# Side-chain replacements in a minibinder for a DUF4364 protein

A tyrosine on a strand of the target, a DUF4364 domain-containing protein from the Terrabacteria group, pairs its backbone with a short strand of a 79-residue minibinder. Nearby, two binder helices lie against the target's helices.

Target: MRQQEGGEIILCGSSAYTRKYYLNQEFEGLPESIKDDLKIMCVLYTEDIGGVLTLLFDSEGRLQFRTGADEGDLLYDDIGSVLKVKQLRRTRQELLESLELYFKVFFLGEEISPEDVEE

Starting binder: QSKEEIIKEIIILMIEIEQYGKEEAELNNYIEDDDDNNGGIQEIDYEKFSKKGRKRQKKLKFASKLFKKIMKLIKKLLQ

Backbone model:
């Protein structure tokens, strides 16, 4: 599933394999403390679970967690990944909700004229 | 209330969250780098980051609550 580009916008990601964190430059305008919280959440996830974590917005503006592992990582804990994501959605609810609101206001609202869409 | 009053409240809250971020950066100025110049990609030193990150993560939801309030006000302004 490498061709999910049309309706999805990547927010950030972390990889235990490359030891790199990525923040999409379109989101550099977020408050610094929010960008720090995002980075901490993602980096600690890959430290604890391994693999790769990507946060992205779907076409409806919902924030999604994408997790995965390289094919050579035969000991990757798929169950631990699912449980950790569920825990993060619960414990970081305010952060995630604030990011969804930000996306809806600045990306969906600005790309879709309020007068034309009127919701 | 008037759009001008909503805008003023947003500005006050933006100043508040920015000041909070500066105070945190001053305390953690160990990770200042220019990796944002590389298309948003940053190297991770897991040993160093994990110790400070876990301490911060236990400490705080303050910034997220402020940001959520700011975004609600902005959404109200645009309606």
């Amino acid at each position: 599933m490498r061709q999910q580009e049309g309706g999805e916008i990547i927010l950030c990601g972390s990889s235990a394999y490359t030891r790199k964190y990525y923040l999409n430059q379109e989101f550099e305008g977020l408050p610094e403390s929010i960008k720090d919280d995002l980075k901490i959440m993602c980096v600690l996830y890959t430290e604890d679970i391994g693999g790769v974590l990507t946060l992205l917005f779907d076409s409806e503006g919902r924030l999604q967690f994408r997790t995965g592992a390289d094919e050579g990582d035969l000991l990757y804990d798929d169950i631990g990944s699912v449980l950790k994501v569920k825990q993060l959605r619960r414990t970081r609810q305010e952060l995630l909700e604030s990011l969804e609101l930000y996306f809806k206001v600045f990306f969906l609202g600005e790309e879709i004229s309020p007068e034309d869409v009127e919701e | 209330q008037s759009k001008e009053e909503i805008i003023k409240e947003i500005i006050i809250l933006m100043i508040e969250i920015e000041q909070y971020g500066k105070e945190e950066a001053e305390l953690n100025n160990y990770i200042e780098d220019d990796d944002d110049n590389n298309g948003g990609i940053q190297e991770i030193d897991y040993e160093k980051f994990s110790k400070k990150g876990r301490k911060r993560q236990k400490k705080l939801k303050f910034a997220s609550k402020l940001f959520k309030k700011i975004m609600k006000l902005i959404k109200k302004l645009l309606q």

All structures and binding effects here are computed, and none has been tested by experiment. Each variant carries replacements in the binder and is compared with the template, the best design so far.

1. Strand residue Ile44 touches target Arg19, Lys20, Tyr21 and Val43, while Phe67, in the second helix, nestles among target Leu30, Pro31, Ile34, Ser98 and Tyr102. Does Ile44Tyr/Phe67Val improve or worsen binding? Prediction: it worsens it greatly. The variant cannot be placed reliably on the target. Tyrosine may crowd one site and valine underfill the other, but their effects cannot be separated.

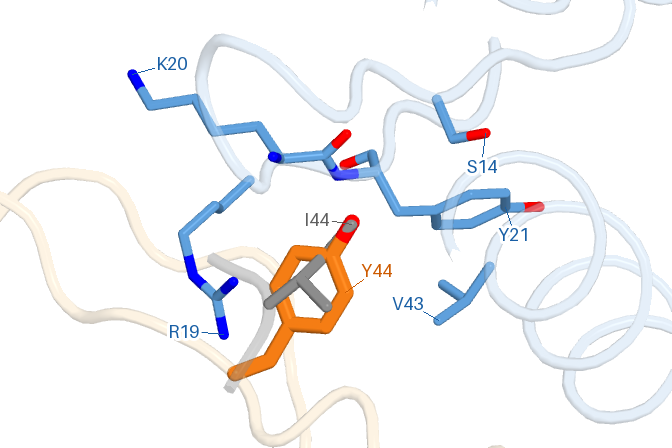
Ile44Tyr beside target Arg19, Lys20, Tyr21 and Val43, with the old side chain gray, the new one orange and target residues blue. These views use one predicted model apiece and draw its polar contacts as dashes; the text goes by what most predictions agree on, which may be fewer bonds.

2. Arg56, in the second helix, forms salt bridges with target Asp36 and Asp37, touches Ile40 and hydrogen-bonds to the Ser33 backbone. What consequence does Arg56Leu have? Prediction: binding becomes stronger. Leucine only grazes target Ile40, but binder Ile17 now reaches target Ile34, and binder Leu27 meets target Asp36 and Ile40. Removing the long arginine may let the first helix settle against the target, outweighing the lost salt bridges. This variant becomes the template.

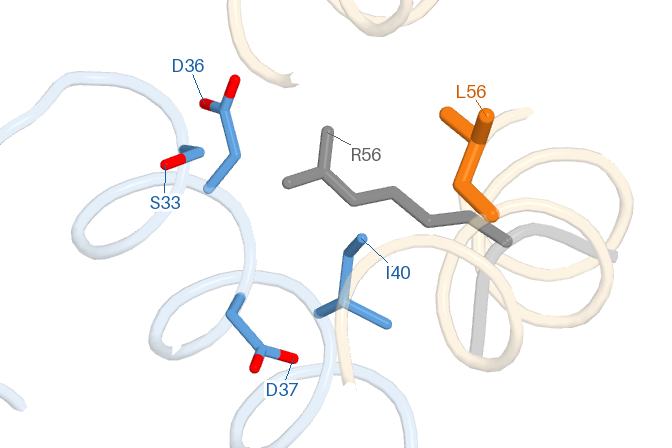
Arg56Leu beside target Ser33, Asp36, Asp37 and Ile40.

3. Ser50, in the second helix, hydrogen-bonds to target Glu47. Up, down or flat: how does Ser50Ala affect binding? Prediction: flat. Alanine rests against the same glutamate, suggesting that the hydrogen bond adds little. The template stays.

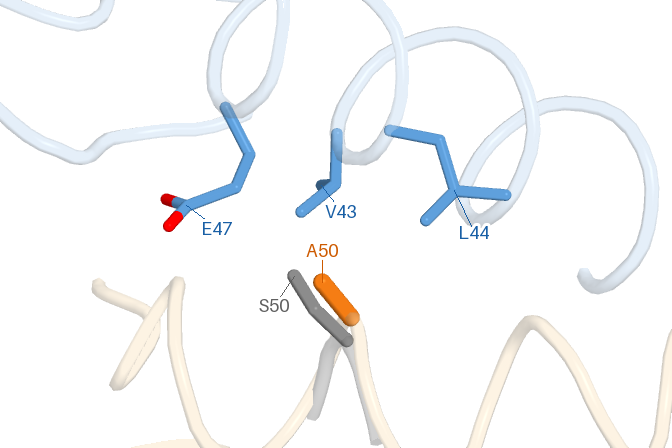
Ser50Ala beside target Val43, Leu44 and Glu47.

4. Loop residue Asn38 has no lasting contact with the target. Will the target be bound less tightly after Asn38Met? Prediction: no, about equally tightly. Methionine finds no partner either, which probably explains the result.

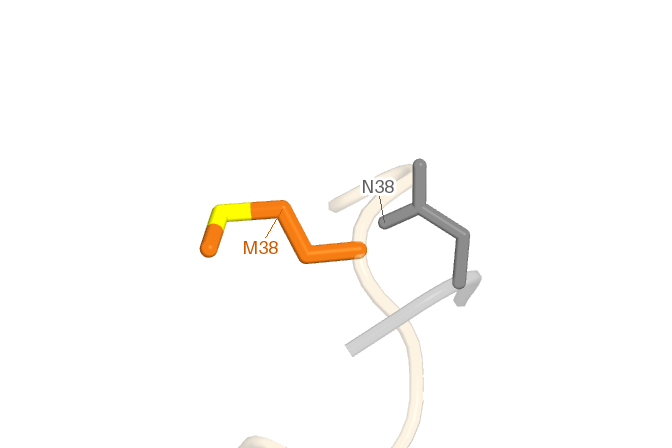
Asn38Met, with no target residue near enough to draw.

5. Binder Glu32 lies in a loop without steady target contact, while Ser64, in the second helix, hydrogen-bonds to target Asp37 and touches Glu94 and Leu95. Tighter or looser binding after Glu32Ile/Ser64Val? Prediction: much tighter. Val64 keeps the packing without the hydrogen bond, and Ile32 stays out of contact. The contacts do not explain so large a gain, and neither replacement can be credited alone. Both enter the template.

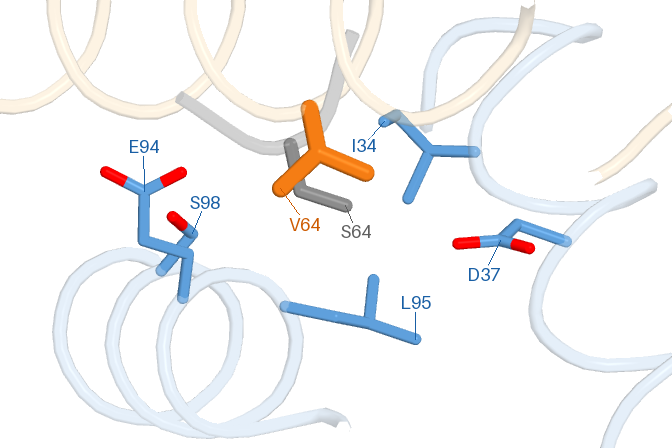
Ser64Val beside target Asp37, Glu94 and Leu95.

6. Ile15, in the first helix, makes no persistent target contact. Does Ile15Lys improve or worsen binding? Prediction: neither; it looks neutral. Lysine also stays clear, so its charge probably has little to act on.

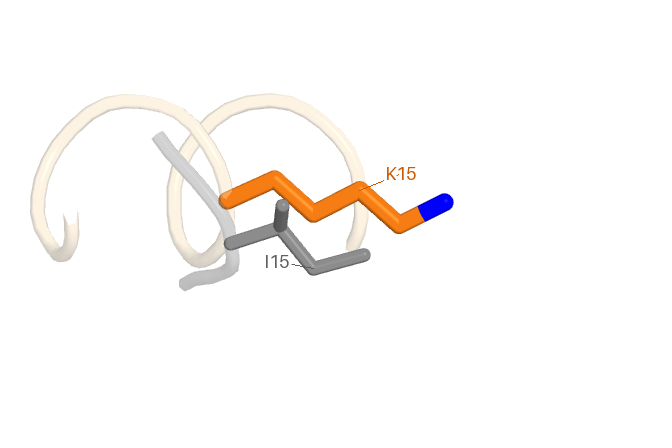
Ile15Lys, with no target residue near enough to draw.

7. Loop residue Gly39 brushes target Tyr22, Leu23 and Gln25. What does Gly39Tyr do to binding? Prediction: binding is essentially unchanged. Tyrosine skims the same residues, apparently finding nowhere to bury its ring.

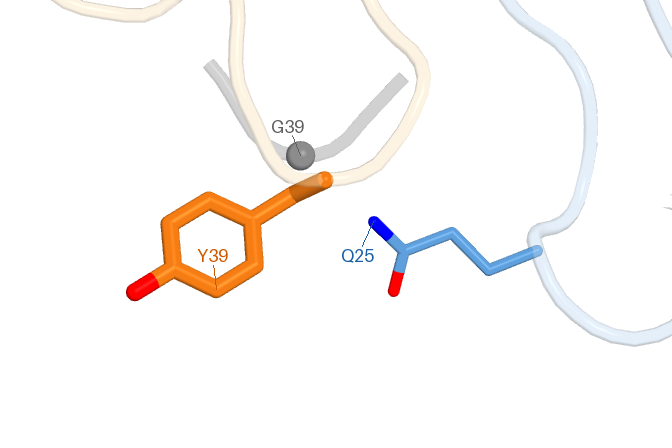
Gly39Tyr beside target Gln25.

8. Near the end of the second helix, Lys75 grazes target Leu101, and Leu78 rests on target Ile112, Asp116 and Val117. Does Lys75Arg/Leu78Ile send binding up, send it down or leave it flat? Prediction: flat. Arg75 lies against target Leu101 and Val105, while Ile78 loses leucine's partners and only brushes Val105. The gain and loss may cancel.

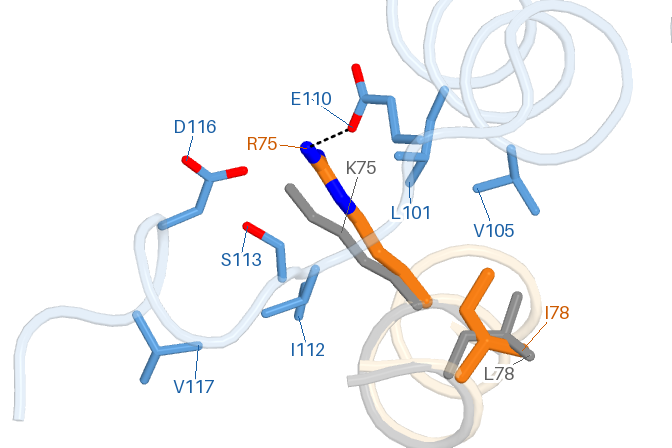
Lys75Arg/Leu78Ile beside target Leu101, Val105, Ile112, Asp116 and Val117.

9. In the second helix, Tyr46 covers target Ala16, Arg19, Val43, Thr46 and Glu47, hydrogen-bonding to that threonine and the Ser15 backbone. Binder Phe62 has no steady target partner. Will Tyr46Phe/Phe62Gly loosen the binder's hold? Prediction: no, it holds about as tightly. Phe46 covers much the same surface without those hydrogen bonds, suggesting that the ring matters more than its hydroxyl.

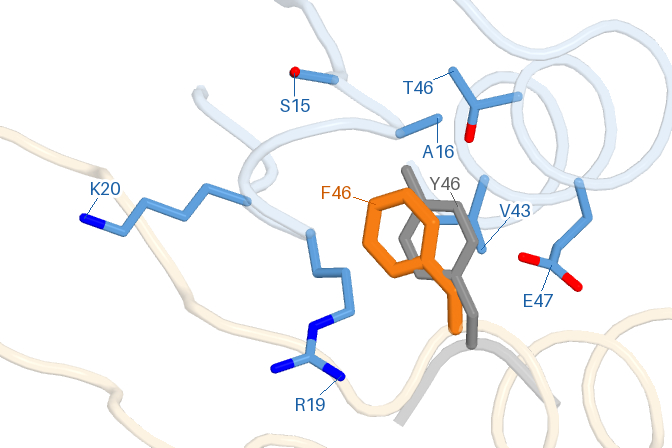
Tyr46Phe beside target Ser15, Arg19, Val43, Thr46 and Glu47.

10. The template's Tyr46 spans the patch around target Arg19 and Val43, and its Phe67 sits among target Leu30, Pro31, Ile34, Ser98 and Tyr102. Tighter or looser after Tyr46Ser/Phe67Glu? Prediction: much looser. Ser46 offers only a hydrogen bond to target Glu47, and Glu67 retains just target Pro31 and Ile34, both of which binder Ile17 loses. Removing the rings and putting a charge on a greasy surface probably share the blame.

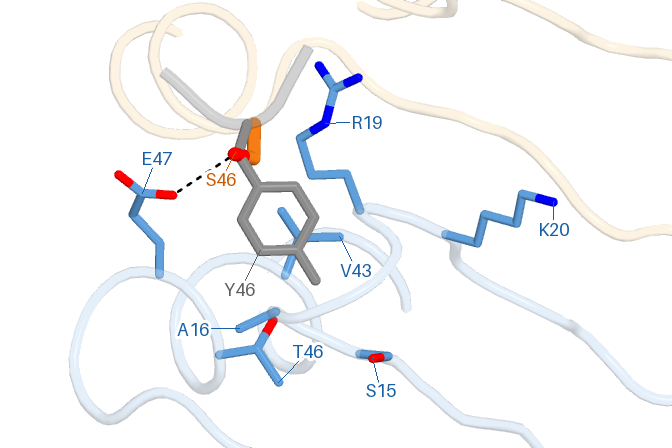
Tyr46Ser beside target Arg19, Val43, Thr46 and Glu47.

11. Binder Tyr46 reaches from target Ser15 and Arg19 across to the helix bearing Val43 and Glu47. Does Tyr46Thr improve or worsen binding? Prediction: it worsens it. Threonine touches target Arg19 and Val43 and hydrogen-bonds to Glu47, but loses Ser15, Ala16 and Thr46. It seems too small to stand in for the ring.

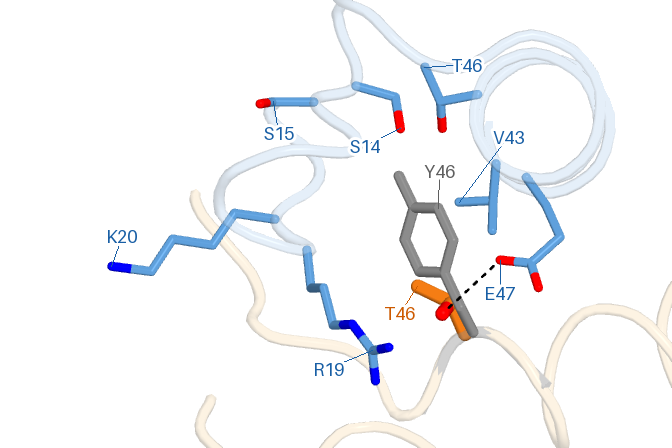
Tyr46Thr beside target Ser15, Arg19, Val43 and Glu47.

12. Strand residue Gln42 pairs its backbone with target Tyr21 and hydrogen-bonds to Lys39, while Ile74, in the second helix, grazes target Val105. What consequence does Gln42Met/Ile74Val have for binding? Prediction: none to speak of. Met42 lies against both of glutamine's partners, and Val74 brushes target Val105 and Phe106. The backbone pairing survives, which may explain the tolerance.

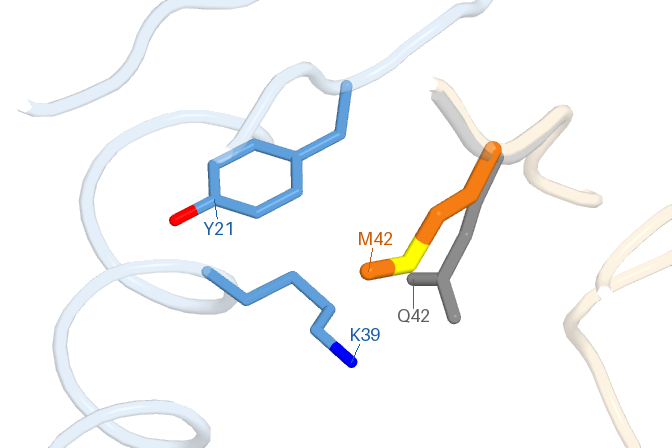
Gln42Met beside target Tyr21 and Lys39.

13. Val64, in the second helix, rests on target Glu94 and Leu95. Up, down or flat for binding with Val64Glu? Prediction: flat. Glutamate still touches target Leu95 and forms a salt bridge with Arg92, but approaches the negatively charged Asp37. Attraction and repulsion may balance. The template keeps valine.

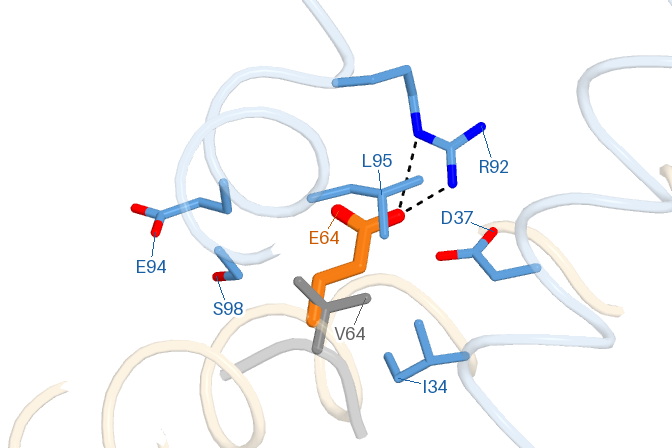
Val64Glu beside target Asp37, Arg92, Glu94 and Leu95.

14. Met71, in the second helix, lies against target Leu101, Tyr102, Val105 and Phe106. Will the target be bound less tightly after Met71Ile? Prediction: no, about equally tightly. Isoleucine retains target Leu101 and Tyr102, while binder Ile74 picks up target Phe106, perhaps making up for the shorter reach.

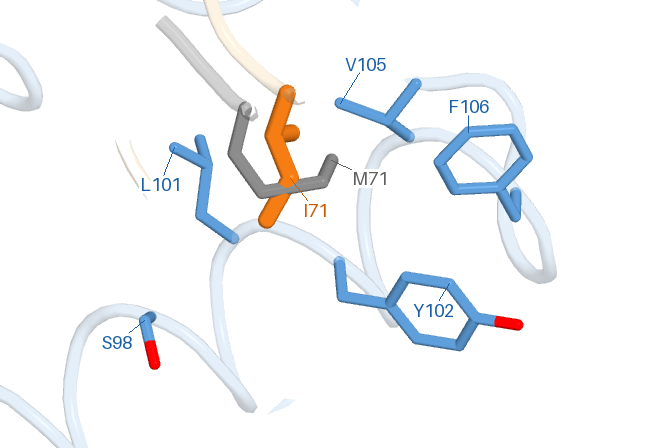
Met71Ile beside target Leu101, Tyr102, Val105 and Phe106.

15. Glu24, in the first helix, just reaches target Asp36. Tighter or looser binding after Glu24Ser? Prediction: tighter. Serine sits against that aspartate and hydrogen-bonds to it, and binder Lys65 gains a salt bridge with target Glu94. Trading a repelling negative charge for a small hydrogen-bond donor is the likely benefit. This variant becomes the template.

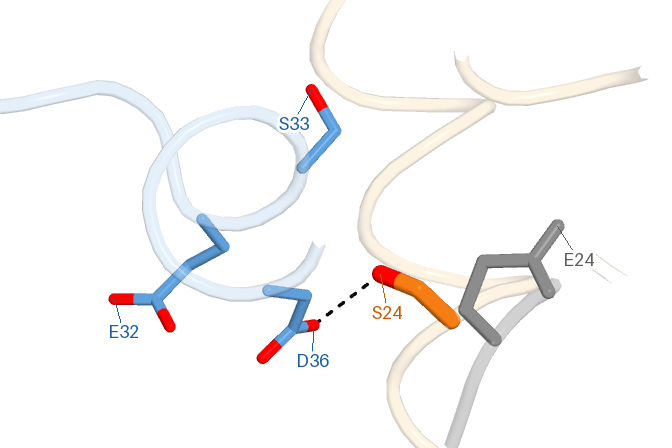
Glu24Ser beside target Glu32, Ser33 and Asp36.

16. Ile17, in the first helix, touches target Pro31 and Ile34, and Lys75, in the second, skims target Leu101. Does Ile17Val/Lys75Ala improve or worsen binding? Prediction: neither. Val17 keeps target Pro31 and trades Ile34 for a backbone hydrogen bond with Ser33, while Ala75 meets target Ile112. The new contacts may offset the lost ones.

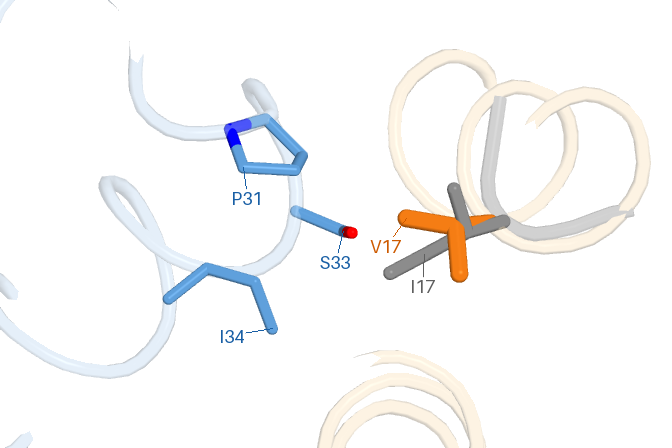
Ile17Val beside target Pro31, Ser33 and Ile34.

17. Binder Gln42 hydrogen-bonds to target Tyr21 and Lys39, and binder Tyr46 covers the patch around target Arg19, Val43 and Glu47. What does Gln42Asp/Tyr46Glu do to binding? Prediction: binding becomes weaker. Asp42 keeps the strand pairing and forms a salt bridge with target Lys39, but Glu46 touches only target Arg19. Losing the ring is a plausible cause, as with Tyr46Thr, although the aspartate may contribute.

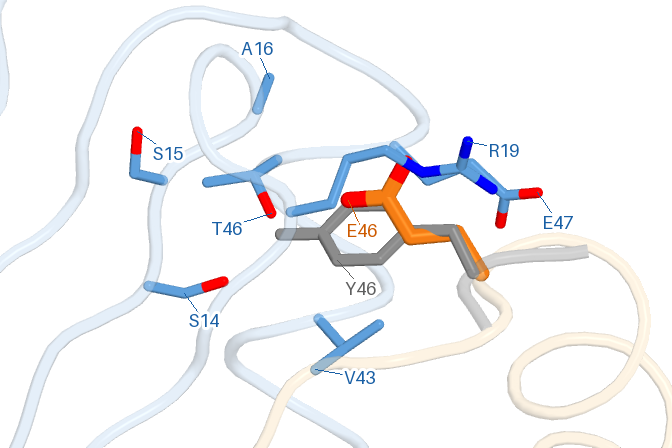
Tyr46Glu beside target Arg19, Val43, Thr46 and Glu47.

18. Gly21, in the first helix, brushes target Glu32 and Ser33, while the strand's Gln42 engages target Tyr21 and Lys39. Up, down or flat: how does Gly21Asn/Gln42Met affect binding? Prediction: flat. Asn21 hydrogen-bonds to both of glycine's target neighbours, and Met42 preserves the strand pairing. The new bonds may do little more than replace bonds to water.

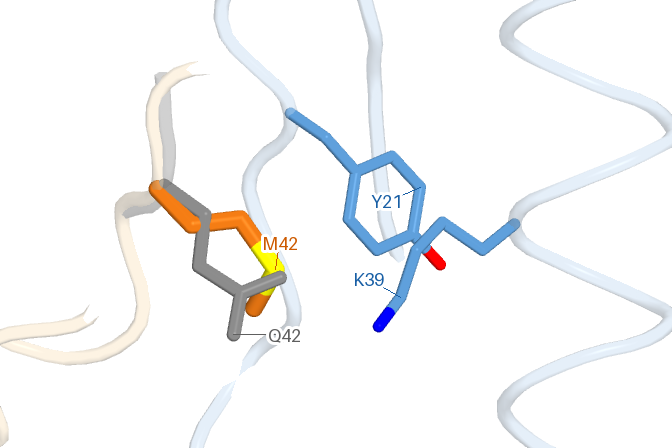
Gln42Met beside target Tyr21 and Lys39.

The best design overall is variant 15, which carries Glu24Ser/Glu32Ile/Arg56Leu/Ser64Val and is predicted to bind far better than the starting binder.

Final binder: QSKEEIIKEIIILMIEIEQYGKESAELNNYIIDDDDNNGGIQEIDYEKFSKKGRKLQKKLKFAVKLFKKIMKLIKKLLQ

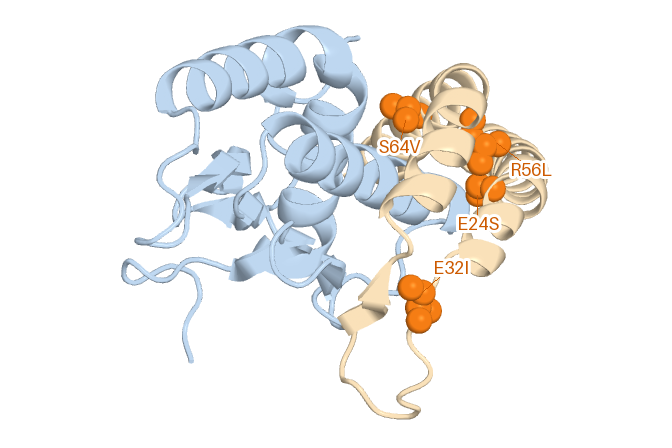
The final complex, with the target pale blue, the binder pale orange and side chains that differ from the start as orange spheres.

The predictions favor an aromatic ring at binder position 46, either tyrosine or phenylalanine, and hydrophobic side chains along the second helix. Binder Phe67 fills the site between target Leu30, Ile34 and Tyr102, and methionine or isoleucine at 71 covers target Leu101. Binder Phe49, never varied, rests on target Ile40 and Val43. Binder Gly40, Gln42 and Ile44 pair with the target's strand through their backbones, and position 42 also accepts methionine.

Near target Asp36, the models prefer serine to glutamate at binder position 24, and leucine to arginine at 56 despite the lost salt bridges. Binder Ile32 and Val64 are favored as a pair, although glutamate serves about as well at 64.

The predictions argue against a small polar side chain at 46, and probably an acidic one. They also advise keeping Phe67 and Ile44, with the caveat that each is replaced only alongside another residue. Single replacements at binder positions 15, 38 and 39, which have little or no target contact, bring no predicted gain.